A lone histidine sits in a loop at the binding site of the target, a DRTGG domain-containing protein from Erysipelotrichaceae. Around it lie a second loop, part of a strand and a helix bearing acidic side chains. The binder is a nanobody (VHH), and residues are numbered sequentially along each chain, not by an antibody scheme. All structures and binding outcomes here are computed, and none has been measured.

Target sequence: MKLKQLLQLIDGTALTPYDENQEFNYVFASDLMSDVLALVQKDSDQTVLVTGLCNAQSLRTADMLDIGTVLYVRDKHVSDEDLQLAESMGLTLLATRCTMYETCGLLYGHGLKPVEKA

Starting nanobody: EVQLVESGGGVVQPGGSLRLSCAASGSIGNIKQMAWYRQAPGKQRELVALIYISGGTKSADSVKGRFTISRVNAKDTVYLQMNSLRPEDTALYYCYMLYRSGGSYSNYWGQGTLVTVSS

The two are predicted to dock like this:
């Protein structure tokens, strides 16, 4: 699924510069970054991290795992400092007004897969 | 509803300069980013320069040192100063603004202003 299609599907907004043709095959959704660290072990460059944890911890976790794209649910406010941090790390940040369940349902229903178990 | 009004596009010789401007016709909340994008025929839209409300900026490598983005404090107005223009800078230039209001993000695009660099 291309980023342009993903944004249309979830009625999303890009908060950073983005490549409309970036492709994704996997989603990992969690508000607990220790689970992200433990369970996203491969294909992180094709994975969207979906989270309600809108702070520097989720950005640092994504950066550490080479997860290039983070999607914040419920249109949570990203501070200007965190926008600059994401940019310095080369991360793509997205936001949607959808809830976590609605977001995951839309993405799963349109062919994005859960990350493979380690 | 916010409408973005762009101006300053035109035809210029290589090595020349232009200044683009963009102003919002209204305000619906806290502006978070202002940017300029461009699209040449047959190419994807690309970021040219971005300024955060905090004052931080970013430019594409292809325009670094030649283009400068700036904003007017306390106004939803953004400028792009384009110096040392090259034929490959020929494109439709779009103003972009990102707002946050009422617990939501919204983005707005201008209609574009054409820049042509030809000898």
């Amino acid at each position: 699924m291309k980023l342009k299609q993903l944004l249309q599907l979830i009625d999303g907004t890009a908060l950073t510069p983005y490549d409309e043709n970036q492709e994704f095959n996997y989603v990992f959704a969690s508000d607990l970054m220790s689970d992200v660290l433990a369970l996203v072990q491969k294909d992180s460059d094709q994975t969207v991290l979906v989270t309600g944890l809108c702070n520097a911890q989720s950005l640092r976790t994504a950066d550490m795992l080479d997860i290039g794209t983070v999607l914040y649910v419920r249109d949570k406010h990203v501070s200007d400092e965190d926008l600059q941090l994401a940019e310095s790390m080369g991360l793509t940040l997205l936001a949607t007004r959808c809830t976590m369940y609605e977001t995951c349902g839309l993405l799963y229903g349109h062919g994005l897969k859960p990350v493979e178990k380690a | 509803e916010v409408q973005l009004v762009e101006s300053g596009g035109g035809v210029v010789q290589p090595g020349g300069s232009l200044r683009l401007s963009c102003a919002a016709s209204g305000s619906i909340g806290n502006i978070k980013q202002m940017a300029w994008y461009r699209q040449a025929p047959g190419k994807q839209r690309e970021l040219v320069a971005l300024i955060y409300i905090s004052g931080g900026t970013k430019s594409a490598d292809s325009v670094k040192g030649r283009f400068t983005i700036s904003r007017v404090n306390a106004k939803d107005t953004v400028y792009l100063q384009m110096n040392s223009l090259r034929p490959e800078d020929t494109a439709l230039y779009y103003c972009y603004m990102l707002y946050r209001s009422g617990g939501s993000y919204s983005n707005y695009w201008g209609q574009g202003t054409l820049v042509t660099v030809s000898s």

Each variant is made from the current lead and compared with it, beginning with the starting nanobody.

## Y105M in CDR3

The binder is changed by Y105M, and the predicted result is weaker binding. Tyr105 lies against the target's Thr13, Leu15, His77 and Ala95 and hydrogen bonds to the backbone of its Val78. With methionine, the nanobody cannot be placed reliably on the target. Methionine is hydrophobic but has neither a ring nor a hydroxyl, which suggests that hydrophobicity alone is not enough here. Tyr105 stays.

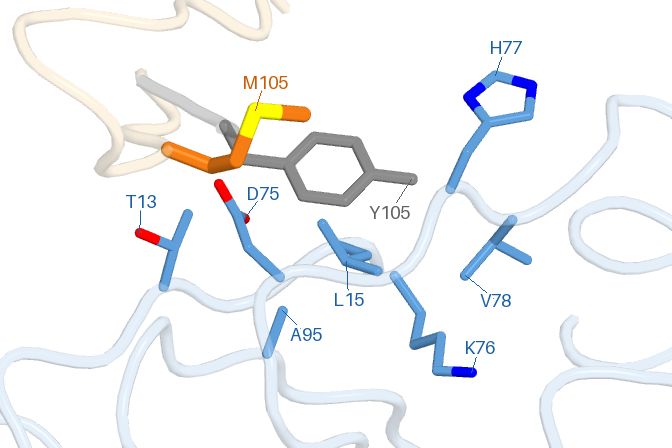
Y105M near target Thr13, Leu15, His77 and Val78, with the old side chain in gray, the new one in orange and target residues in blue. The close-ups each come from a single predicted structure, whose polar contacts are dashed; the description keeps to bonds found in a majority of the models.

## K58V in CDR2

The K58V mutation enhances predicted affinity for the target. Lys58 rests against Glu87 of the target helix and forms a salt bridge with it, while valine keeps the packing and gives up the charge pair. Exposed salt bridges often contribute little, and a short, rigid side chain may be less costly to hold in place. This variant becomes the current lead.

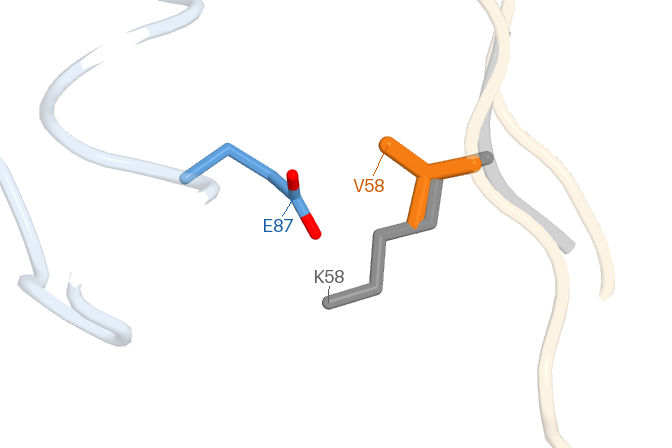
K58V beside target Glu87.

## R100K in CDR3

In this binder, R100K sharply reduces modelled binding. Arg100 hydrogen bonds to the backbone of target Asp75 and leans on target His77, whereas the lysine variant has no dependable docked position. Since the positive charge is preserved, the loss probably reflects the reach or flat shape of arginine's guanidinium group. The mutation is dropped.

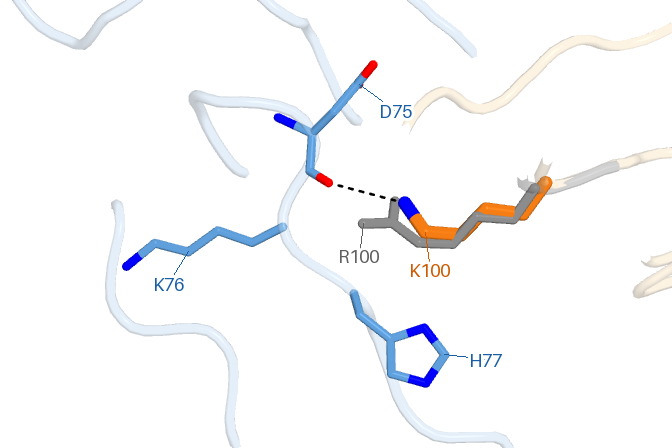
R100K with target Asp75, Lys76 and His77.

## Y105R in CDR3

Consider Y105R: relative to the current lead, computed affinity is greatly lowered. In the lead, Tyr105 contacts the target's Thr13, Leu15 and Ala95 and bonds to its Val78 backbone. The variant yields no trustworthy complex, so its contacts are unknown, but a charged group is likely a poor match for the nonpolar leucine and alanine. Tyrosine is retained.

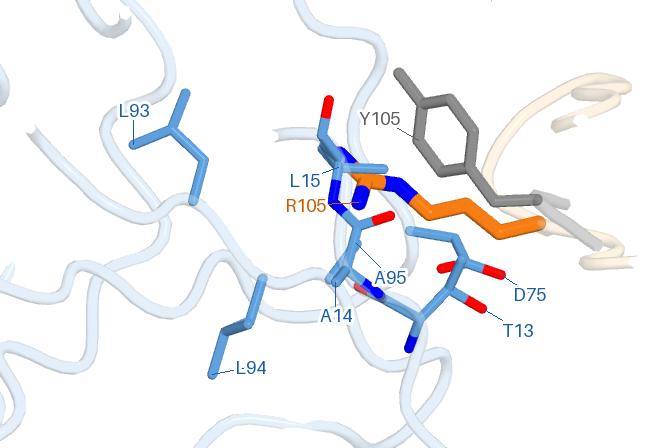
Y105R laid onto the earlier design's pose, near target Thr13, Leu15, Asp75 and Ala95.

## Y52L in CDR2

The binder bearing Y52L is predicted to fall far short of the current lead. Tyr52 sits against Leu83 on the target helix, and with leucine in its place the binding mode becomes uncertain. Leucine would seem a natural partner for another leucine, but it may lack the reach and broad face of the aromatic ring. The lead keeps Tyr52.

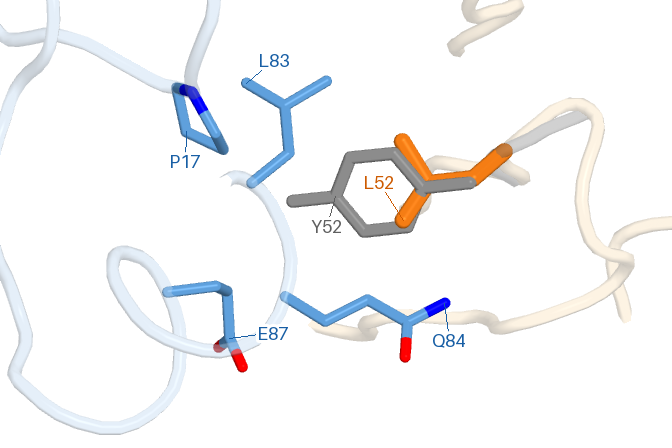
Y52L superimposed on the earlier design's pose, with target Pro17, Leu83, Gln84 and Glu87.

## Y105K in CDR3

Changing the binder by Y105K severely impairs predicted binding. No convincing arrangement emerges to replace the tyrosine's packing on target Thr13, Leu15 and Ala95 or its bond to the target backbone. Methionine, arginine and lysine all lack the aromatic ring and all lose ground. The charged pair fare especially badly, so positive charge may add a further penalty. The variant is discarded.

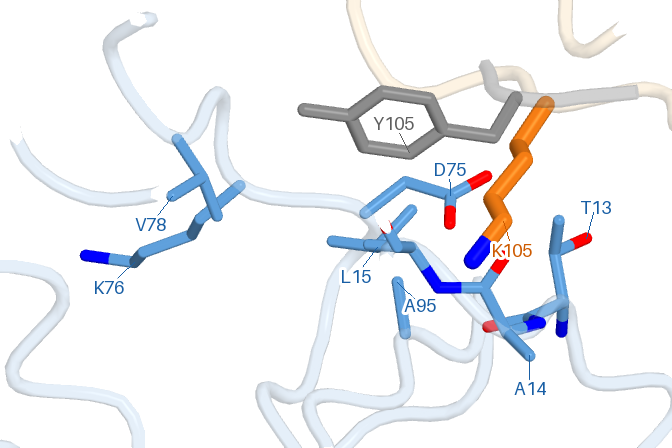
Y105K laid onto the earlier design's pose, among target Thr13, Leu15, Val78 and Ala95.

## N107R in CDR3

The N107R mutation reduces expected affinity for the target. Asn107 only grazes target Thr13 in the current lead, yet the arginine variant cannot be docked with confidence. A long, charged side chain may be hard to accommodate beside this target loop, although so light a contact does little to explain the result. Asn107 remains.

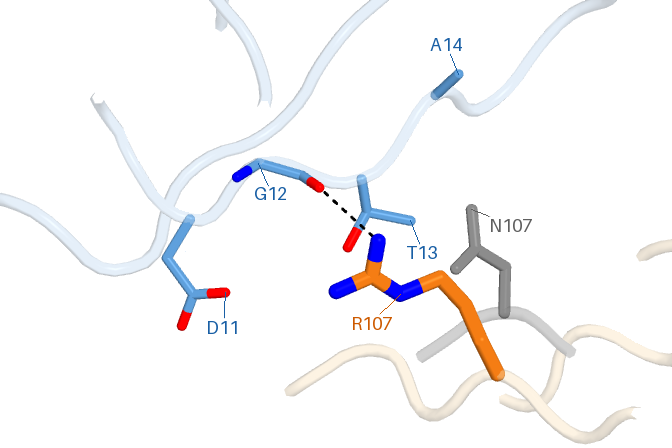
N107R near target Asp11, Gly12, Thr13 and Ala14.

## G103L in CDR3

In this binder, G103L weakens computed binding. Gly103 brushes target Asp75, and the much larger leucine makes only glancing contact with target Arg74 and Asp75. Nearby, the binder's Ser104 loses its hydrogen bond to Asp75, while its Tyr105 gains packing and a backbone hydrogen bond there. Glycine may permit a loop shape that leucine disturbs, and the lead keeps it.

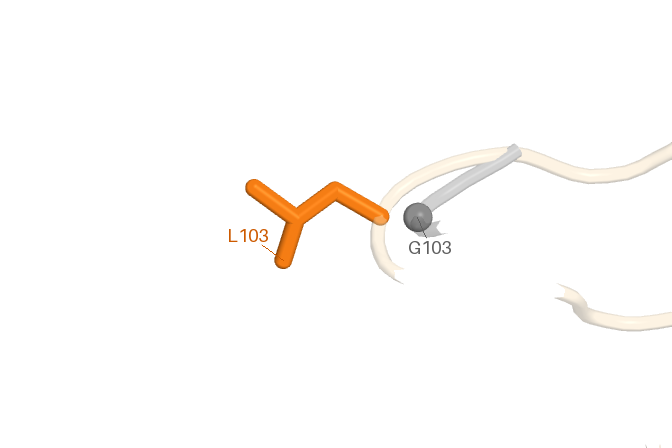
G103L, with no target residue close enough to be drawn.

## I53L in CDR2

With I53L, predicted affinity is neither clearly raised nor lowered relative to the current lead. Both isomers just skim target Asp80. Elsewhere, the binder's Tyr105 gains packing on target Asp75 and a hydrogen bond to the backbone of target Lys76, while framework Gln44 loses its bond to target Asn21. These shifts may offset each other or simply matter little. The mutation is not carried forward.

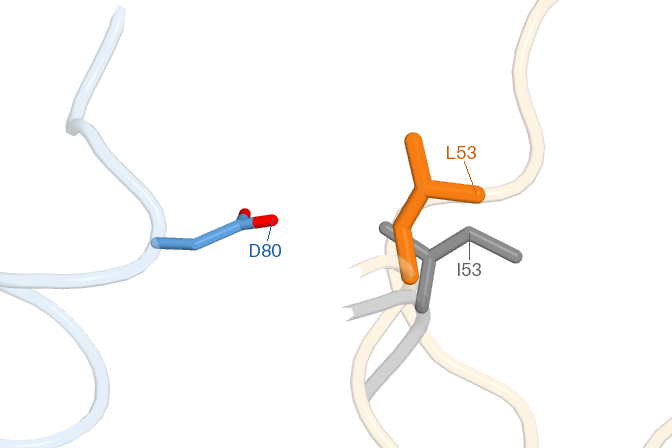
I53L beside target Asp80.

## N107G in CDR3

The binder bearing N107G underperforms the current lead in predicted binding. Glycine removes the side chain that lightly meets target Thr13, and the modelled complex is no longer well defined. That faint contact hardly accounts for the loss, though added backbone flexibility could unsettle the nearby Tyr105 of the binder. Asparagine again stays.

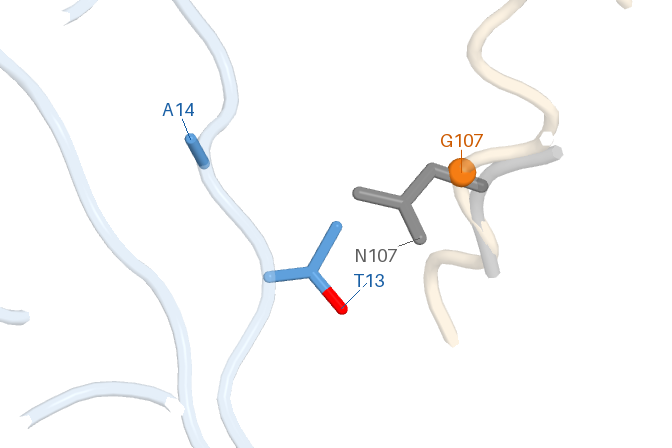
N107G next to target Thr13 and Ala14.

## R100Y in CDR3

The binder is changed by R100Y, and what follows is stronger predicted binding. Like arginine, tyrosine bonds to the backbone of target Asp75 and lies against target His77. The binder's Lys32 now also packs against His77 and bonds to the backbone of target Val78, and a hydrogen bond to Asp75 passes from binder Ser104 to the Tyr105 backbone.

Arginine and tyrosine share a flat, hydrogen-bonding group that lysine lacks, so shape seems to matter more than charge beside the histidine. The current lead is now K58V/R100Y.

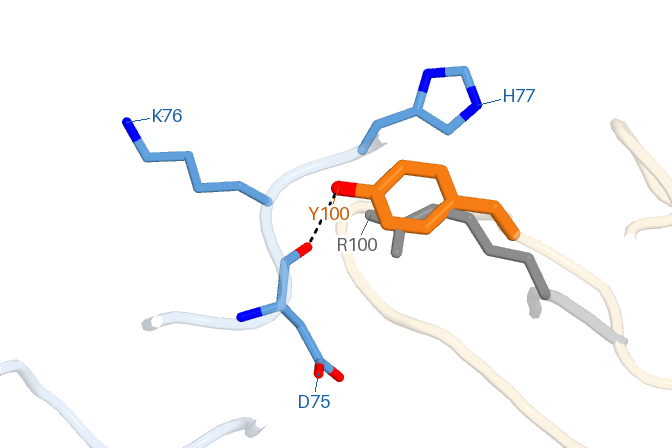
R100Y with target Asp75, Lys76 and His77.

## N30S in CDR1

The N30S mutation is about neutral for computed affinity. Neither asparagine nor serine makes a lasting contact with the target, which fits the indifference to a swap between small polar residues. The binder's Tyr105 loses its packing against target Lys76 at no evident cost. The lead is unchanged.

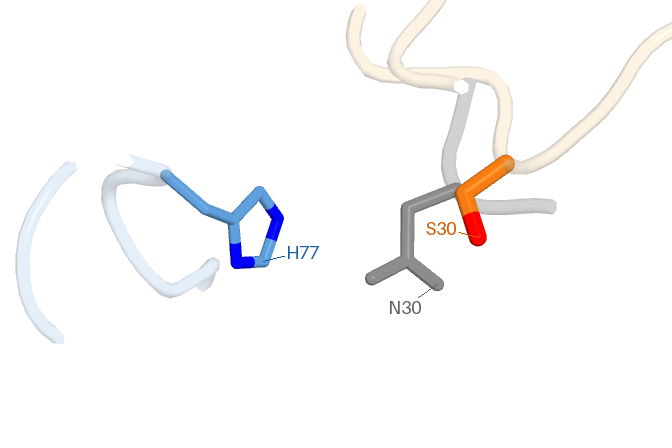
N30S with target His77.

## G56D in CDR2

In this binder, G56D leaves modelled binding essentially unaltered. Gly56 has no persistent target contact, and aspartate only just reaches target Gln84. Packing between binder Tyr105 and target Lys76 again disappears. There appears to be room for a side chain here, but the carboxylate finds no useful partner and is not adopted.

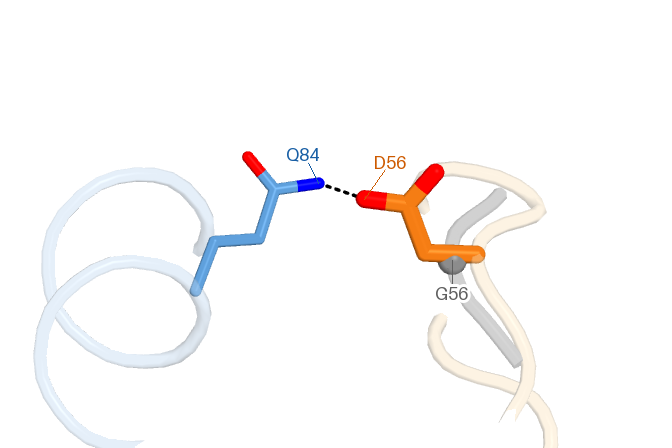
G56D near target Gln84, with the old binder laid onto the new pose.

## G56T in CDR2

Consider G56T: relative to the current lead, predicted affinity is greatly raised. Where glycine has no steady contact, threonine lightly touches target Gln84 and Glu87. The binder's Tyr52 also gains a hydrogen bond to Glu87, while its Tyr105 stops packing against target Lys76.

The benefit may be largely indirect, with the beta-branched threonine shaping CDR2 so that Tyr52 meets the glutamate. Aspartate brings no such gain, so merely replacing glycine is not sufficient. The current lead becomes G56T/K58V/R100Y.

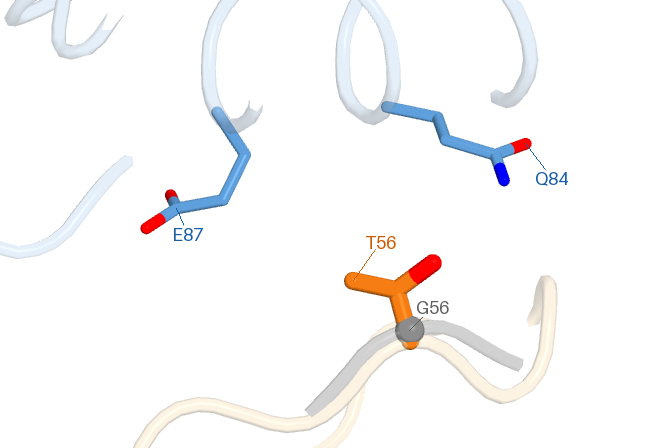
G56T near target Gln84 and Glu87, with the old binder laid onto the new pose.

## K32D in CDR1

The binder bearing K32D is expected to bind far more weakly than the current lead. Lys32 forms a salt bridge with target Asp80, bonds to the backbone of target Val78, and both packs against and hydrogen bonds to target His77. Aspartate keeps only a hydrogen bond to the histidine. The binder's Tyr105 gains packing on His77, but its Leu98 comes away from target Leu15.

Aspartate is probably too short to span these partners, and its charge may be repelled by Asp80. Lys32 is kept.

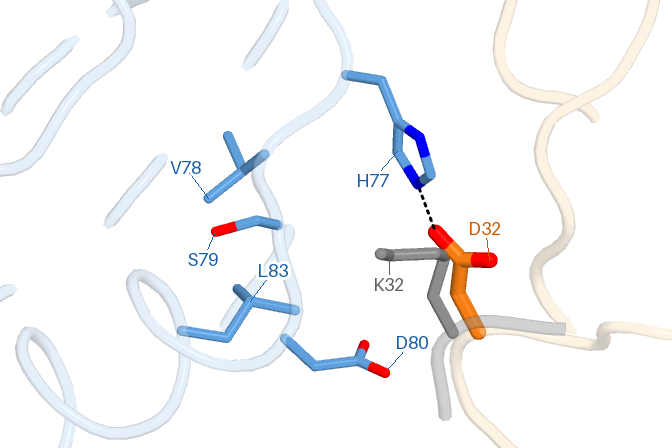
K32D with target His77, Val78, Ser79, Asp80 and Leu83.

## N107M in CDR3

Changing the binder by N107M has little net effect on predicted binding. Methionine settles against target Thr13, which asparagine only grazes, but the fuller contact brings no clear advantage. Taken with the arginine and glycine variants, this suggests that the position prefers an uncharged side chain to a positive one or none at all. The lead retains Asn107.

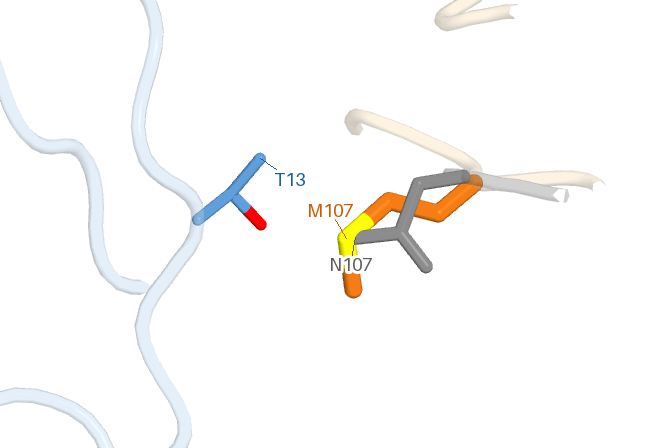
N107M beside target Thr13.

## Q33I in CDR1

The Q33I mutation leaves computed affinity about where it is. Gln33 hydrogen bonds to the backbone of target Leu15, whereas isoleucine packs against that residue. A polar contact seems to be traded for a nonpolar one of similar value. Glutamine stays in the lead.

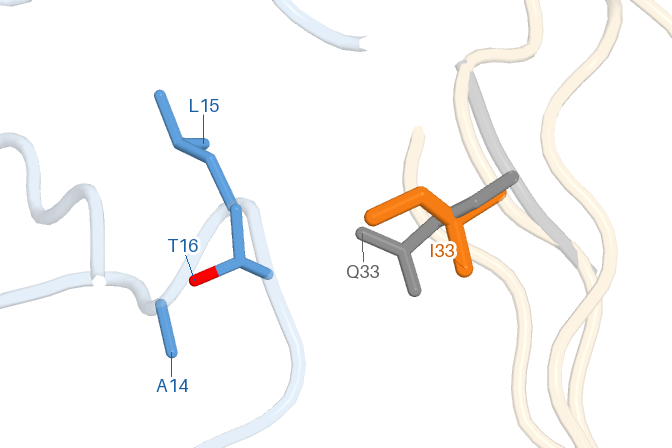
Q33I alongside target Ala14, Leu15 and Thr16.

## V58T in CDR2

In this binder, V58T greatly reduces predicted binding. Val58 packs against target Pro17 and Glu87, while threonine holds no stable contact. The binder's Tyr52 also loses its hydrogen bond and packing with Glu87, and its Leu98 loses contact with target Leu15.

Threonine is nearly the same shape as valine, with a hydroxyl in place of a methyl group. Since valine also beats lysine, compact nonpolar packing is the likely requirement. Val58 is retained.

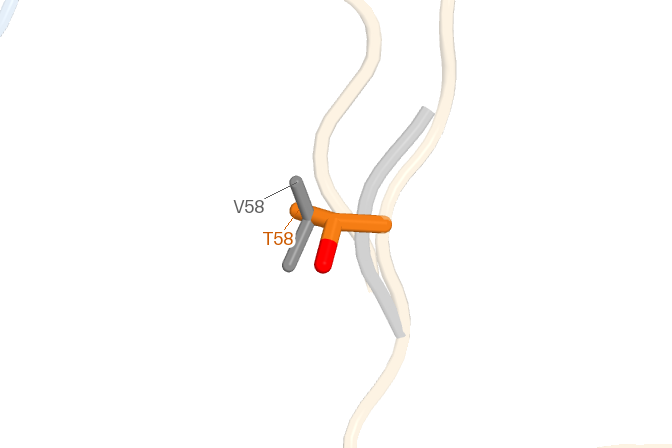
V58T with the old binder laid onto the new pose and no target residue near enough to be drawn.

## The resulting design

The best design overall is G56T/K58V/R100Y. It is predicted to bind far better than the starting nanobody, and its interface is modelled with confidence.

Final sequence: EVQLVESGGGVVQPGGSLRLSCAASGSIGNIKQMAWYRQAPGKQRELVALIYISGTTVSADSVKGRFTISRVNAKDTVYLQMNSLRPEDTALYYCYMLYYSGGSYSNYWGQGTLVTVSS

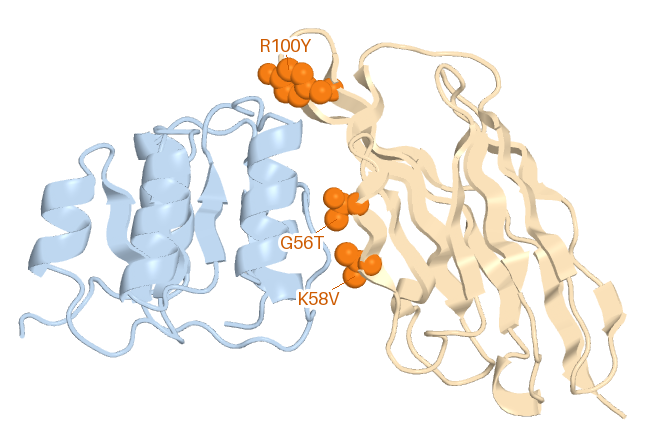
The whole final complex, with the target in pale blue, the binder in pale orange and the side chains of G56T/K58V/R100Y as orange spheres.

## What this target wants from a binder

Around the target's His77, the predictions favor a flat, hydrogen-bonding side chain at binder position 100, with tyrosine ahead of arginine, and a lysine at position 32 that also reaches target Val78 and Asp80. The binder's Tyr105 links this loop to the target's Thr13, Leu15 and Ala95, and it outperforms every replacement tried.

Along the target helix, they favor tyrosine at binder position 52 against Leu83 and Glu87, threonine at 56, and a compact, nonpolar valine at 58 against target Pro17 and Glu87. The binder's Leu47 and Leu50 also cover Pro17, and its Leu98 meets Leu15, though no variant tests these leucines. There is some latitude at binder positions 30, 33, 53 and 107, which accept serine, isoleucine, leucine and methionine respectively with little predicted change.

The predictions disfavor losing the binder's tyrosine at 52 or 105, and at 105 positive replacements fare worst. They also argue against aspartate at 32, a polar side chain at 58, lysine at 100, leucine in place of Gly103, and arginine or glycine at 107.